Engineer: How does a small binder cover exposed hydrophobic side chains while satisfying the glutamines and charged residues around them? That is the problem at this helical site on UPF0342 protein CN497_20185, from Bacillaceae.

The target sequence is MDVNLYNMTHDFERVLRRSNEFKSLKNIYREVNADPETKKLFNKFHNLQIELQNKQMTGQKIMRDEIEEVQKIGEVVQKNEIIVRLTEAEQRMNILIMELSKIITKPLQELYGKFEER

The starting minibinder, 66 residues long, is SNLTPEERQKRIKAVRVAIISLRMSMRDAPIKHLAGGYPSPEAGFKEFDGLNAQVSEYKAELRALQ

Structure prediction before any mutation:
């Protein structure tokens, strides 16, 4: 029983690595890694997004200079085809992973949900 | 829309940025979900589906602007 589930889990990983979603993401990561300026730009924009989200959650004021910087970086980012394609490939992969998670957790959700509905 | 060509272009750029930002926010959800970082599986699914729905809405707006 445990050996069979373990083997199926390894088969699952192999199939996931061959999926179109994973192959697309892997290919665009090669393009990003081959373009240091694009990689730096993406990371800078991502870090700014995190900083702003953190300030919003903690009630800190976002200064005008910070807004202007995000807007300036955002304008450059949205024109970068590699970054756009990266985020598209990440979205597809993330949708796939969440769909698979729904399948894996479904038996527990059904069991727990029936107790609560009644 | 009643947008001038310049206002239309400015909105297009803003929508493209919003899509990128939402997709970045979606990056953390699958790993966080599998690691038990949400109060329940349903909470993780709801947050992710909400982000994905917002991307779809912005993509529809982008098509209408172009």
């Amino acid at each position: 029983m445990d050996v069979n589930l373990y083997n199926m889990t390894h088969d699952f990983e192999r199939v996931l690595r061959r999926s179109n979603e994973f192959k697309s993401l892997k290919n665009i990561y090669r393009e990003v890694n081959a373009d240091p300026e694009t990689k730096k730009l993406f990371n800078k924009f991502h870090n700014l997004q995190i900083e702003l989200q953190n300030k919003q959650m903690t009630g800190q004021k976002i200064m005008r200079d910070e807004i202007e910087e995000v807007q300036k970086i955002g304008e450059v980012v949205q024109k970068n085809e590699i970054i756009v394609r990266l985020t598209e490939a990440e979205q597809r992969m993330n949708i796939l992973i969440m769909e698979l998670s729904k399948i894996i957790t479904k038996p527990l959700q059904e069991l727990y949900g029936k107790f609560e509905e009644r | 829309s009643n947008l001038t060509p310049e206002e239309r272009q400015k909105r297009i750029k803003a929508v493209r940025v919003a899509i990128i930002s939402l997709r970045m926010s979606m990056r953390d959800a699958p790993i966080k979900h599998l690691a038990g970082g949400y109060p329940s599986p349903e909470a993780g699914f709801k947050e992710f589906d909400g982000l994905n729905a917002q991307v779809s809405e912005y993509k529809a707006e982008l098509r209408a602007l172009q």

Analyst: All structures and outcomes here are computed predictions, and real binding may differ. Each round is compared with the template, the best design so far. Mutated residues are the binder's, and their contact partners are the target's.

Engineer: Take p.Lys13Asn/p.Arg23Lys, in helix 1. Lys13 forms a salt bridge with target Glu75 and touches Gln78, while Arg23 lies against Thr87 and Glu88 and hydrogen-bonds to Gln91. What happens?

Analyst: The pair is predicted to be deleterious. Asn13 reaches only Gln78, and Lys23 keeps the Gln91 bond but leaves Glu88. Losing contact with either acidic residue could explain it.

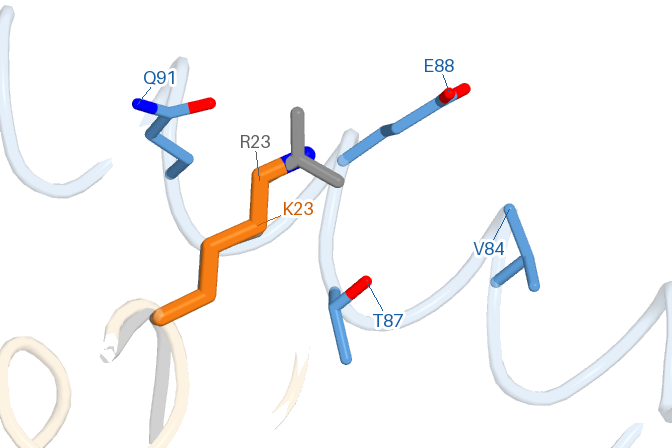
The p.Arg23Lys mutation, with the old side chain gray, the new one orange, and target Val84, Thr87, Glu88 and Gln91 blue. Only one of the repeated predictions is pictured each time, with dashes for its possible hydrogen bonds; some don't hold up in repeat predictions, and the text doesn't count them.

Engineer: What about p.Arg16Lys/p.Phe45Arg/p.Phe48Val? Arg16 hydrogen-bonds to target Gln78. In helix 2, binder Phe45 rests on Met98, Ser101 and Lys102, and Phe48 on Asn94, Ile95 and Met98.

Analyst: This is predicted to be neutral, so the template stays. Lys16 touches Gln78 without bonding, and Arg45 and Val48 retain only Met98. The contacts don't explain why these losses are tolerated.

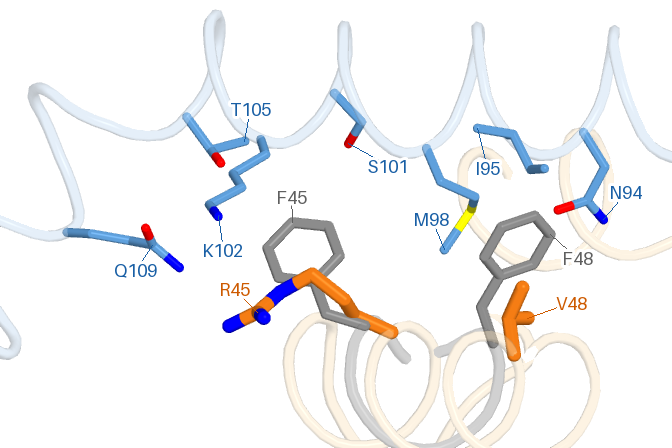
The p.Phe45Arg/p.Phe48Val mutations beside target Ile95, Met98 and Lys102.

Engineer: And p.Lys13Trp/p.Arg23Ser, replacing the side chains that engage target Glu75 and Gln91?

Analyst: That variant is predicted to bind much more weakly. Trp13 meets Gln78 and Lys79 but cannot form a salt bridge, and Ser23 reaches only Thr87. Binder Lys59 picks up a bond to Gln91, apparently too little to offset removing positive charge near the target's glutamates.

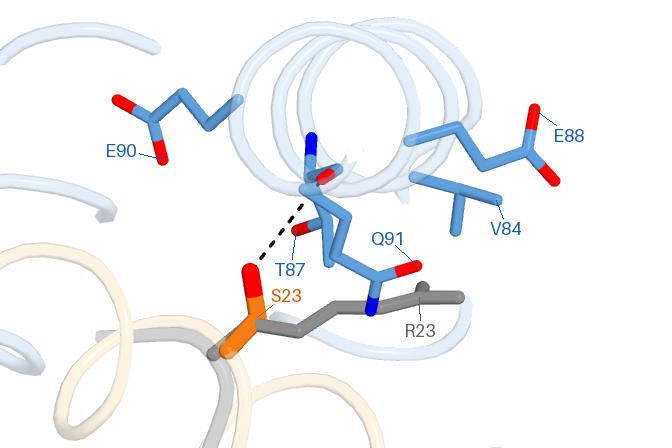
The p.Arg23Ser mutation facing target Thr87, Glu88 and Gln91.

Engineer: In p.Arg16Ser/p.Asn52Ile, both old residues make hydrogen bonds: Arg16 to target Gln78, and Asn52, which also touches Ile95, to Gln91. How does it fare?

Analyst: It is predicted to bind more weakly. The replacements touch the same partners, but both bonds vanish, as does binder Lys13's salt bridge. Packing alone seems a poor substitute for these polar contacts.

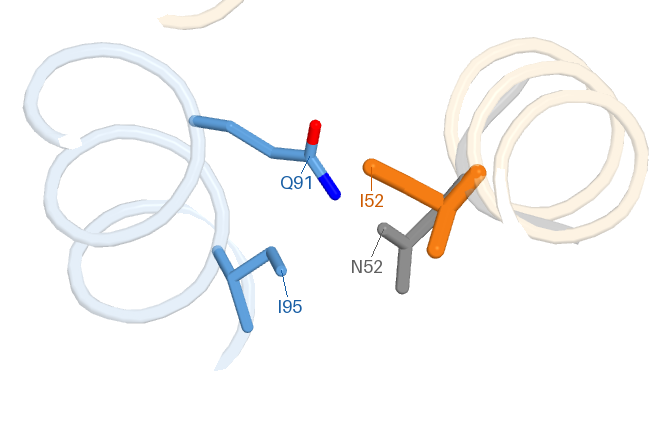
The p.Asn52Ile mutation next to target Gln91 and Ile95.

Engineer: Next is p.Gln9Glu/p.Gly44Ala/p.Phe45Gln. Gln9 has no stable partner, Gly44 grazes target Met98, and binder Phe45 covers Met98, Ser101 and Lys102.

Analyst: The round is predicted to be neutral. Glu9 remains unengaged, while Ala44 and Gln45 only brush Met98. The binder's ring at position 45 looks dispensable.

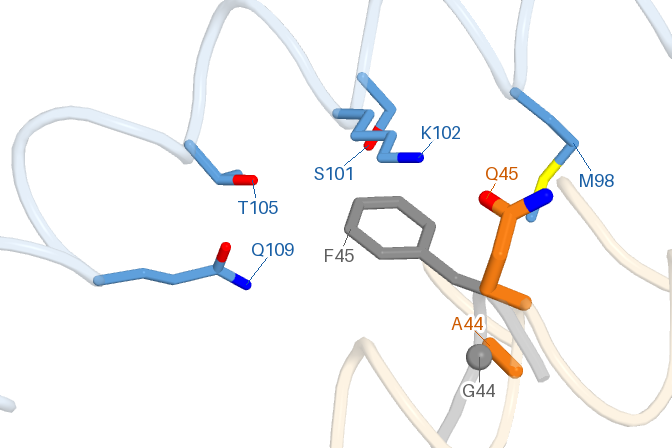
The p.Gly44Ala/p.Phe45Gln mutations near target Met98, Ser101 and Lys102.

Engineer: What does p.Arg16Lys/p.Arg23Gly do, given that these arginines bond to target Gln78 and Gln91?

Analyst: It is predicted to be deleterious. Lys16 loses its hydrogen bond, and Gly23 scarcely reaches Thr87. Since Lys16 also appears in a neutral round, suspicion falls on glycine, which removes side-chain packing and tends to destabilize helices.

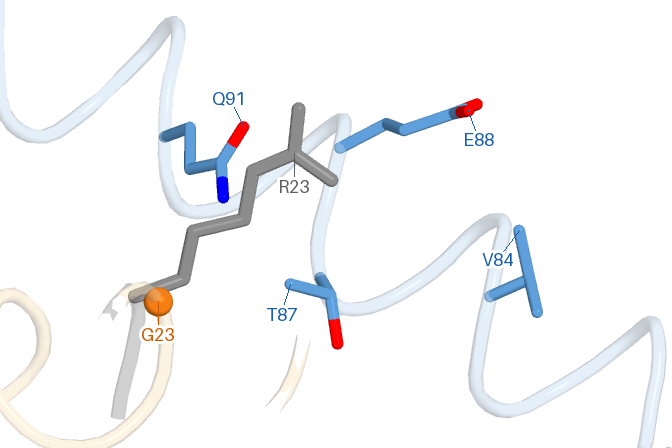
The p.Arg23Gly mutation opposite target Thr87, Glu88 and Gln91.

Engineer: Consider p.Pro30Ala/p.Phe48Thr/p.Asp49Asn. Pro30 sits on target Asn94 and Met98, Phe48 on those and Ile95, and Asp49 forms a salt bridge with Lys102.

Analyst: This is predicted to be strongly beneficial and becomes the template. Ala30 keeps proline's partners, Thr48 retains only Met98, and Asn49 has no lasting contact. Elsewhere, binder Ser21 and Ser25 gain hydrogen bonds with target Gln49, and binder Met26 meets Ile95. Replacing proline may let helix 1 settle better, though no mutation is isolated.

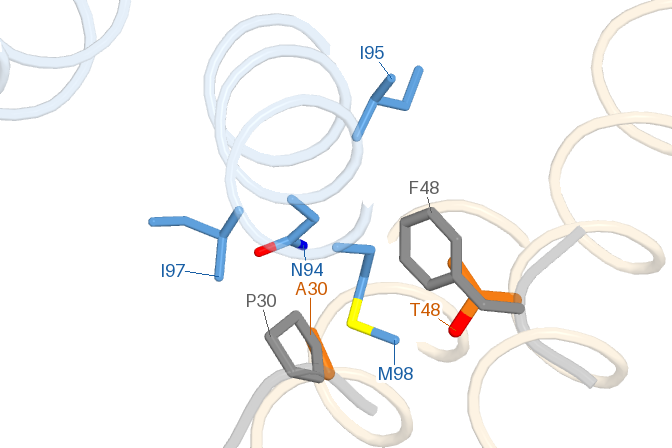
The p.Pro30Ala/p.Phe48Thr mutations around target Asn94, Ile95 and Met98.

Engineer: On that template, what of p.Arg16Gln/p.Arg27His/p.Glu42Thr? Arg16 bonds to target Gln78, Arg27 forms a salt bridge with Glu90, and Glu42 grazes Gln109.

Analyst: The combination is predicted to be strongly deleterious. Gln16 and His27 keep their neighbors but lose the bond and bridge, and Thr42 stays peripheral. Binder Lys13's bridge also goes, so weakened charge pairing along helix 1 is a likely cause.

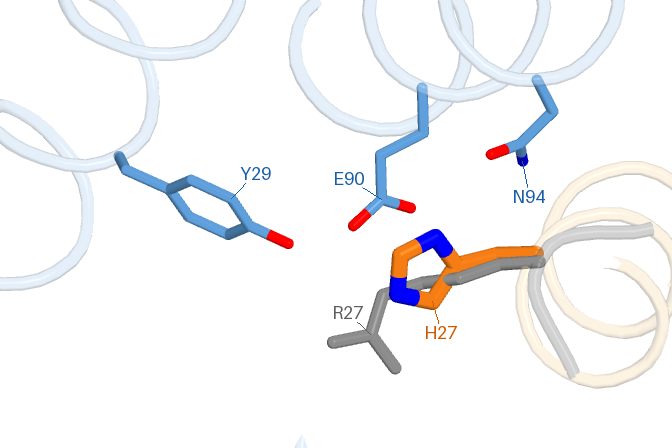
The p.Arg27His mutation with target Tyr29, Glu90 and Asn94.

Engineer: How about p.Pro41Ala/p.Thr48Phe? In helix 2, Pro41 contacts target Gln109, and Thr48 contacts Met98.

Analyst: The variant is predicted to bind more tightly, and both mutations enter the template. Ala41 only skims Gln109, while the restored Phe48 spans Asn94, Ile95 and Met98. The ring plausibly buries more hydrophobic surface, although Ala41 may contribute.

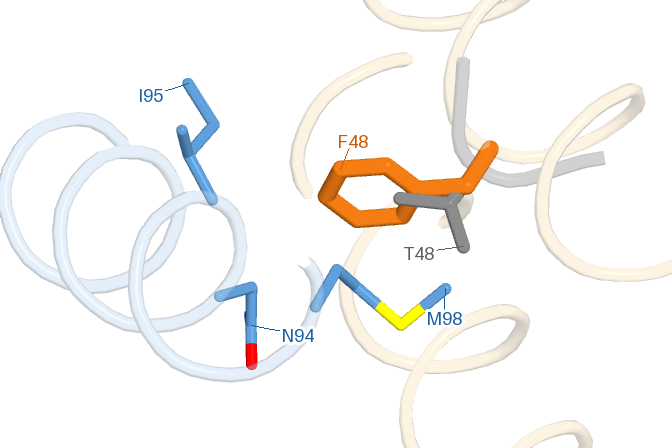
The p.Thr48Phe mutation against target Asn94, Ile95 and Met98.

Engineer: Then comes p.Arg23Ala/p.Arg27Tyr, where Arg23 bonds to target Gln91 and Arg27 pairs with Glu90.

Analyst: Together they are predicted to be deleterious. Ala23 hardly reaches Thr87, and Tyr27 only brushes His46, Glu90 and Asn94. Neither offers a flexible positive side chain, which this acidic stretch appears to prefer.

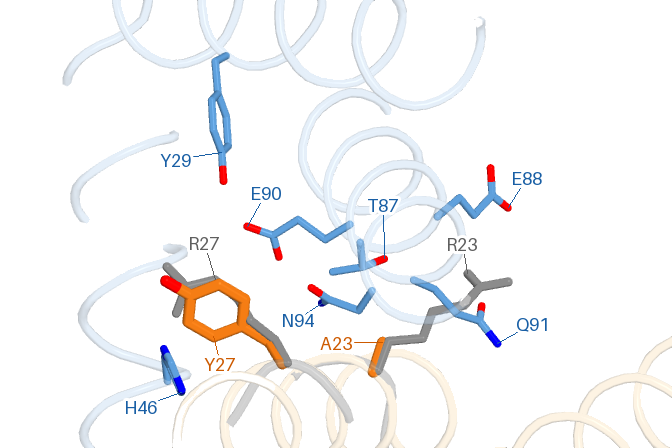
The p.Arg23Ala/p.Arg27Tyr mutations among target His46, Thr87, Glu90 and Gln91.

Engineer: And p.Ser25Arg/p.Ala41Pro/p.Asn49Asp? Ser25 hydrogen-bonds to target Gln49 and Gln53, Ala41 skims Gln109, and binder Asn49 lacks a regular partner.

Analyst: The net effect is predicted to be neutral, leaving the template unchanged. Arg25 leans on Gln53 without serine's bonds, Pro41 remains marginal, and Asp49 regains the Lys102 bridge. Gains and losses may cancel.

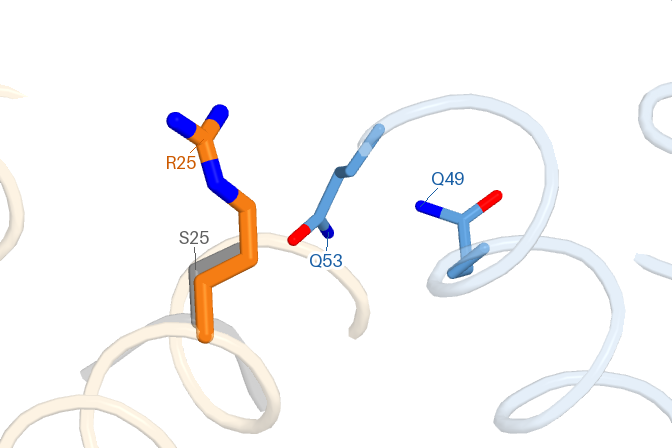
The p.Ser25Arg mutation beside target Gln49 and Gln53.

Engineer: What follows from p.His33Phe/p.Ala41Gln/p.Arg63Lys? His33 touches target Met98 and bonds to Ser101, Ala41 grazes Gln109, and Arg63 is unengaged.

Analyst: These are also predicted to be neutral. Phe33 contacts the same residues without bonding, Gln41 hydrogen-bonds to Thr105, and Lys63 stays free. The Ser101 bond seems replaceable.

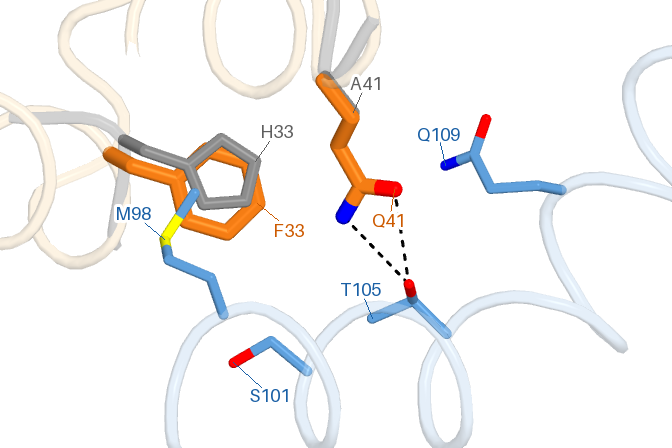
The p.His33Phe/p.Ala41Gln mutations near target Met98, Ser101 and Thr105.

Engineer: Now p.Ala30Trp/p.Phe45Trp/p.Val55His. Ala30 sits on target Asn94 and Met98, binder Phe45 on Met98 and Lys102, and Val55 just reaches Gln91.

Analyst: This design is predicted to bind far more weakly. Trp30 adds Ile97, Trp45 adds Thr105 and Gln109, and His55 bonds to Gln91. However, binder Ile20 loses target Phe45 and Ile83, suggesting that the added bulk levers helix 1 off its hydrophobic seat.

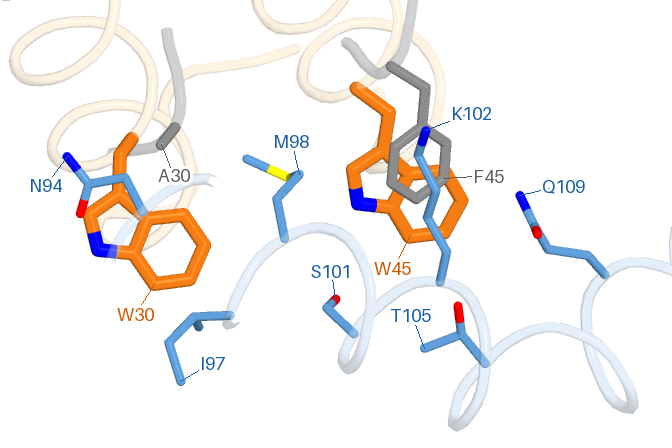
The p.Ala30Trp/p.Phe45Trp mutations along target Ile97, Met98 and Thr105.

Engineer: What about p.Ile20Lys/p.Arg23Tyr/p.Phe48Leu? Ile20 nestles among target Phe45, Val77, Gln78 and Ile83, Arg23 bonds to Gln91, and Phe48 covers Asn94, Ile95 and Met98.

Analyst: The set is predicted to be strongly deleterious. The binder cannot be placed reliably, so its new contacts are unknown. Burying lysine's charge in a hydrophobic patch is one plausible cause, and losing Arg23 is another.

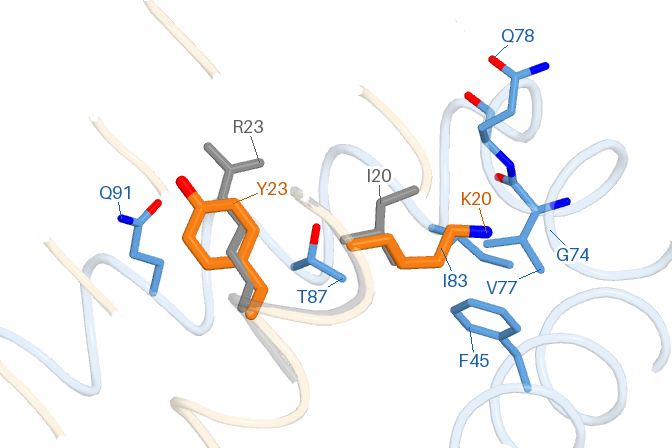
The p.Ile20Lys/p.Arg23Tyr mutations laid onto the template's pose, with target Phe45, Val77, Ile83 and Gln91.

Engineer: And p.Ile20Val/p.Ala29Val? Ile20 occupies that same patch, while Ala29 has no consistent partner.

Analyst: The pair is predicted to be neutral and is not kept. Val20 retains only target Phe45, and Val29 remains unengaged. A smaller hydrophobic residue apparently suffices at position 20.

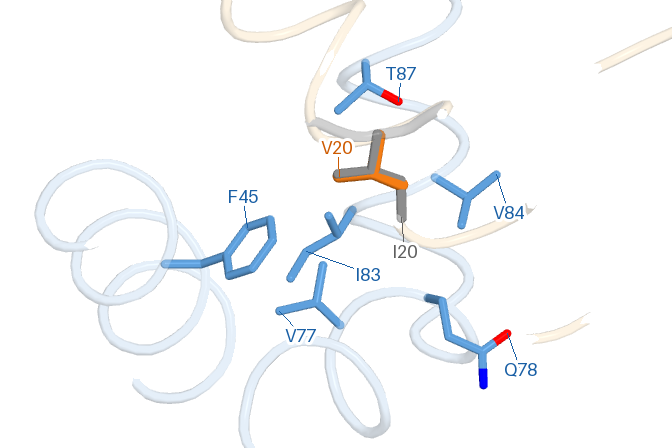
The p.Ile20Val mutation amid target Phe45, Val77, Gln78 and Ile83.

Engineer: How does p.His33Phe/p.Phe45Gln fare? Both old residues touch target Met98, with His33 also bonding to Ser101 and binder Phe45 meeting Lys102.

Analyst: It is predicted to be neutral. Phe33 rests on Met98 and Ser101, while Gln45 touches Met98 and hydrogen-bonds to its backbone. Both positions seem to accept polar or aromatic side chains.

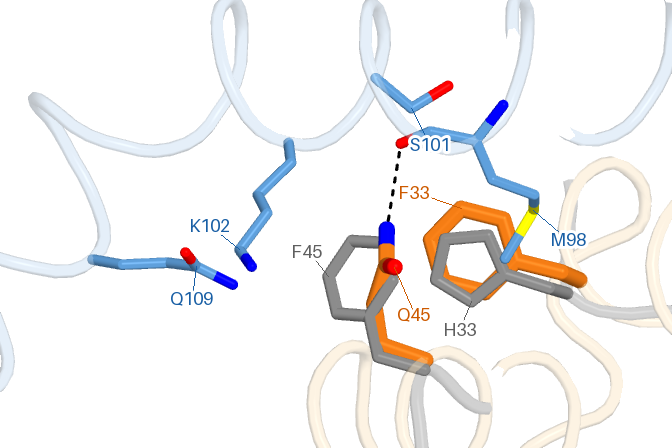
The p.His33Phe/p.Phe45Gln mutations beside target Met98, Ser101 and Lys102.

Engineer: Which design comes out best overall?

Analyst: The one carrying p.Pro30Ala/p.Pro41Ala/p.Asp49Asn, with Phe48 restored. Its interface is confidently modelled, and it is predicted to bind much more tightly than the start.

Its sequence is SNLTPEERQKRIKAVRVAIISLRMSMRDAAIKHLAGGYPSAEAGFKEFNGLNAQVSEYKAELRALQ

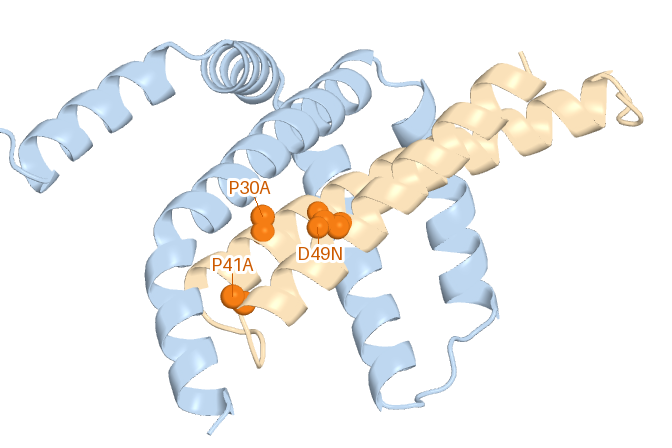
The final complex, with the target pale blue, the binder pale orange, and the p.Pro30Ala/p.Pro41Ala/p.Asp49Asn side chains as orange spheres.

Engineer: So what does this target want from a binder?

Analyst: The predictions favor a hydrophobic center flanked by polar contacts, though grouped mutations leave individual roles inferred. Binder position 20 suits isoleucine or valine against target Phe45, which the unvaried binder Val17 and Met24 also cover. Around them, the favored binder residues are long and positive: Lys13 for Glu75, Arg16 for Gln78, Arg23 for Glu88 and Gln91, and Arg27 for Glu90. Every variant replacing Arg23 is predicted to bind more weakly, even with lysine.

Further along, the predictions favor a small Ala30, Phe48 over target Ile95 and Met98, and Asn52 bonding to Gln91, while binder positions 33, 41 and 45 are more permissive. They disfavor charge at position 20, stripping helix 1 of its salt bridges, and enlarging positions 30, 45 and 55 together, even when that adds contacts.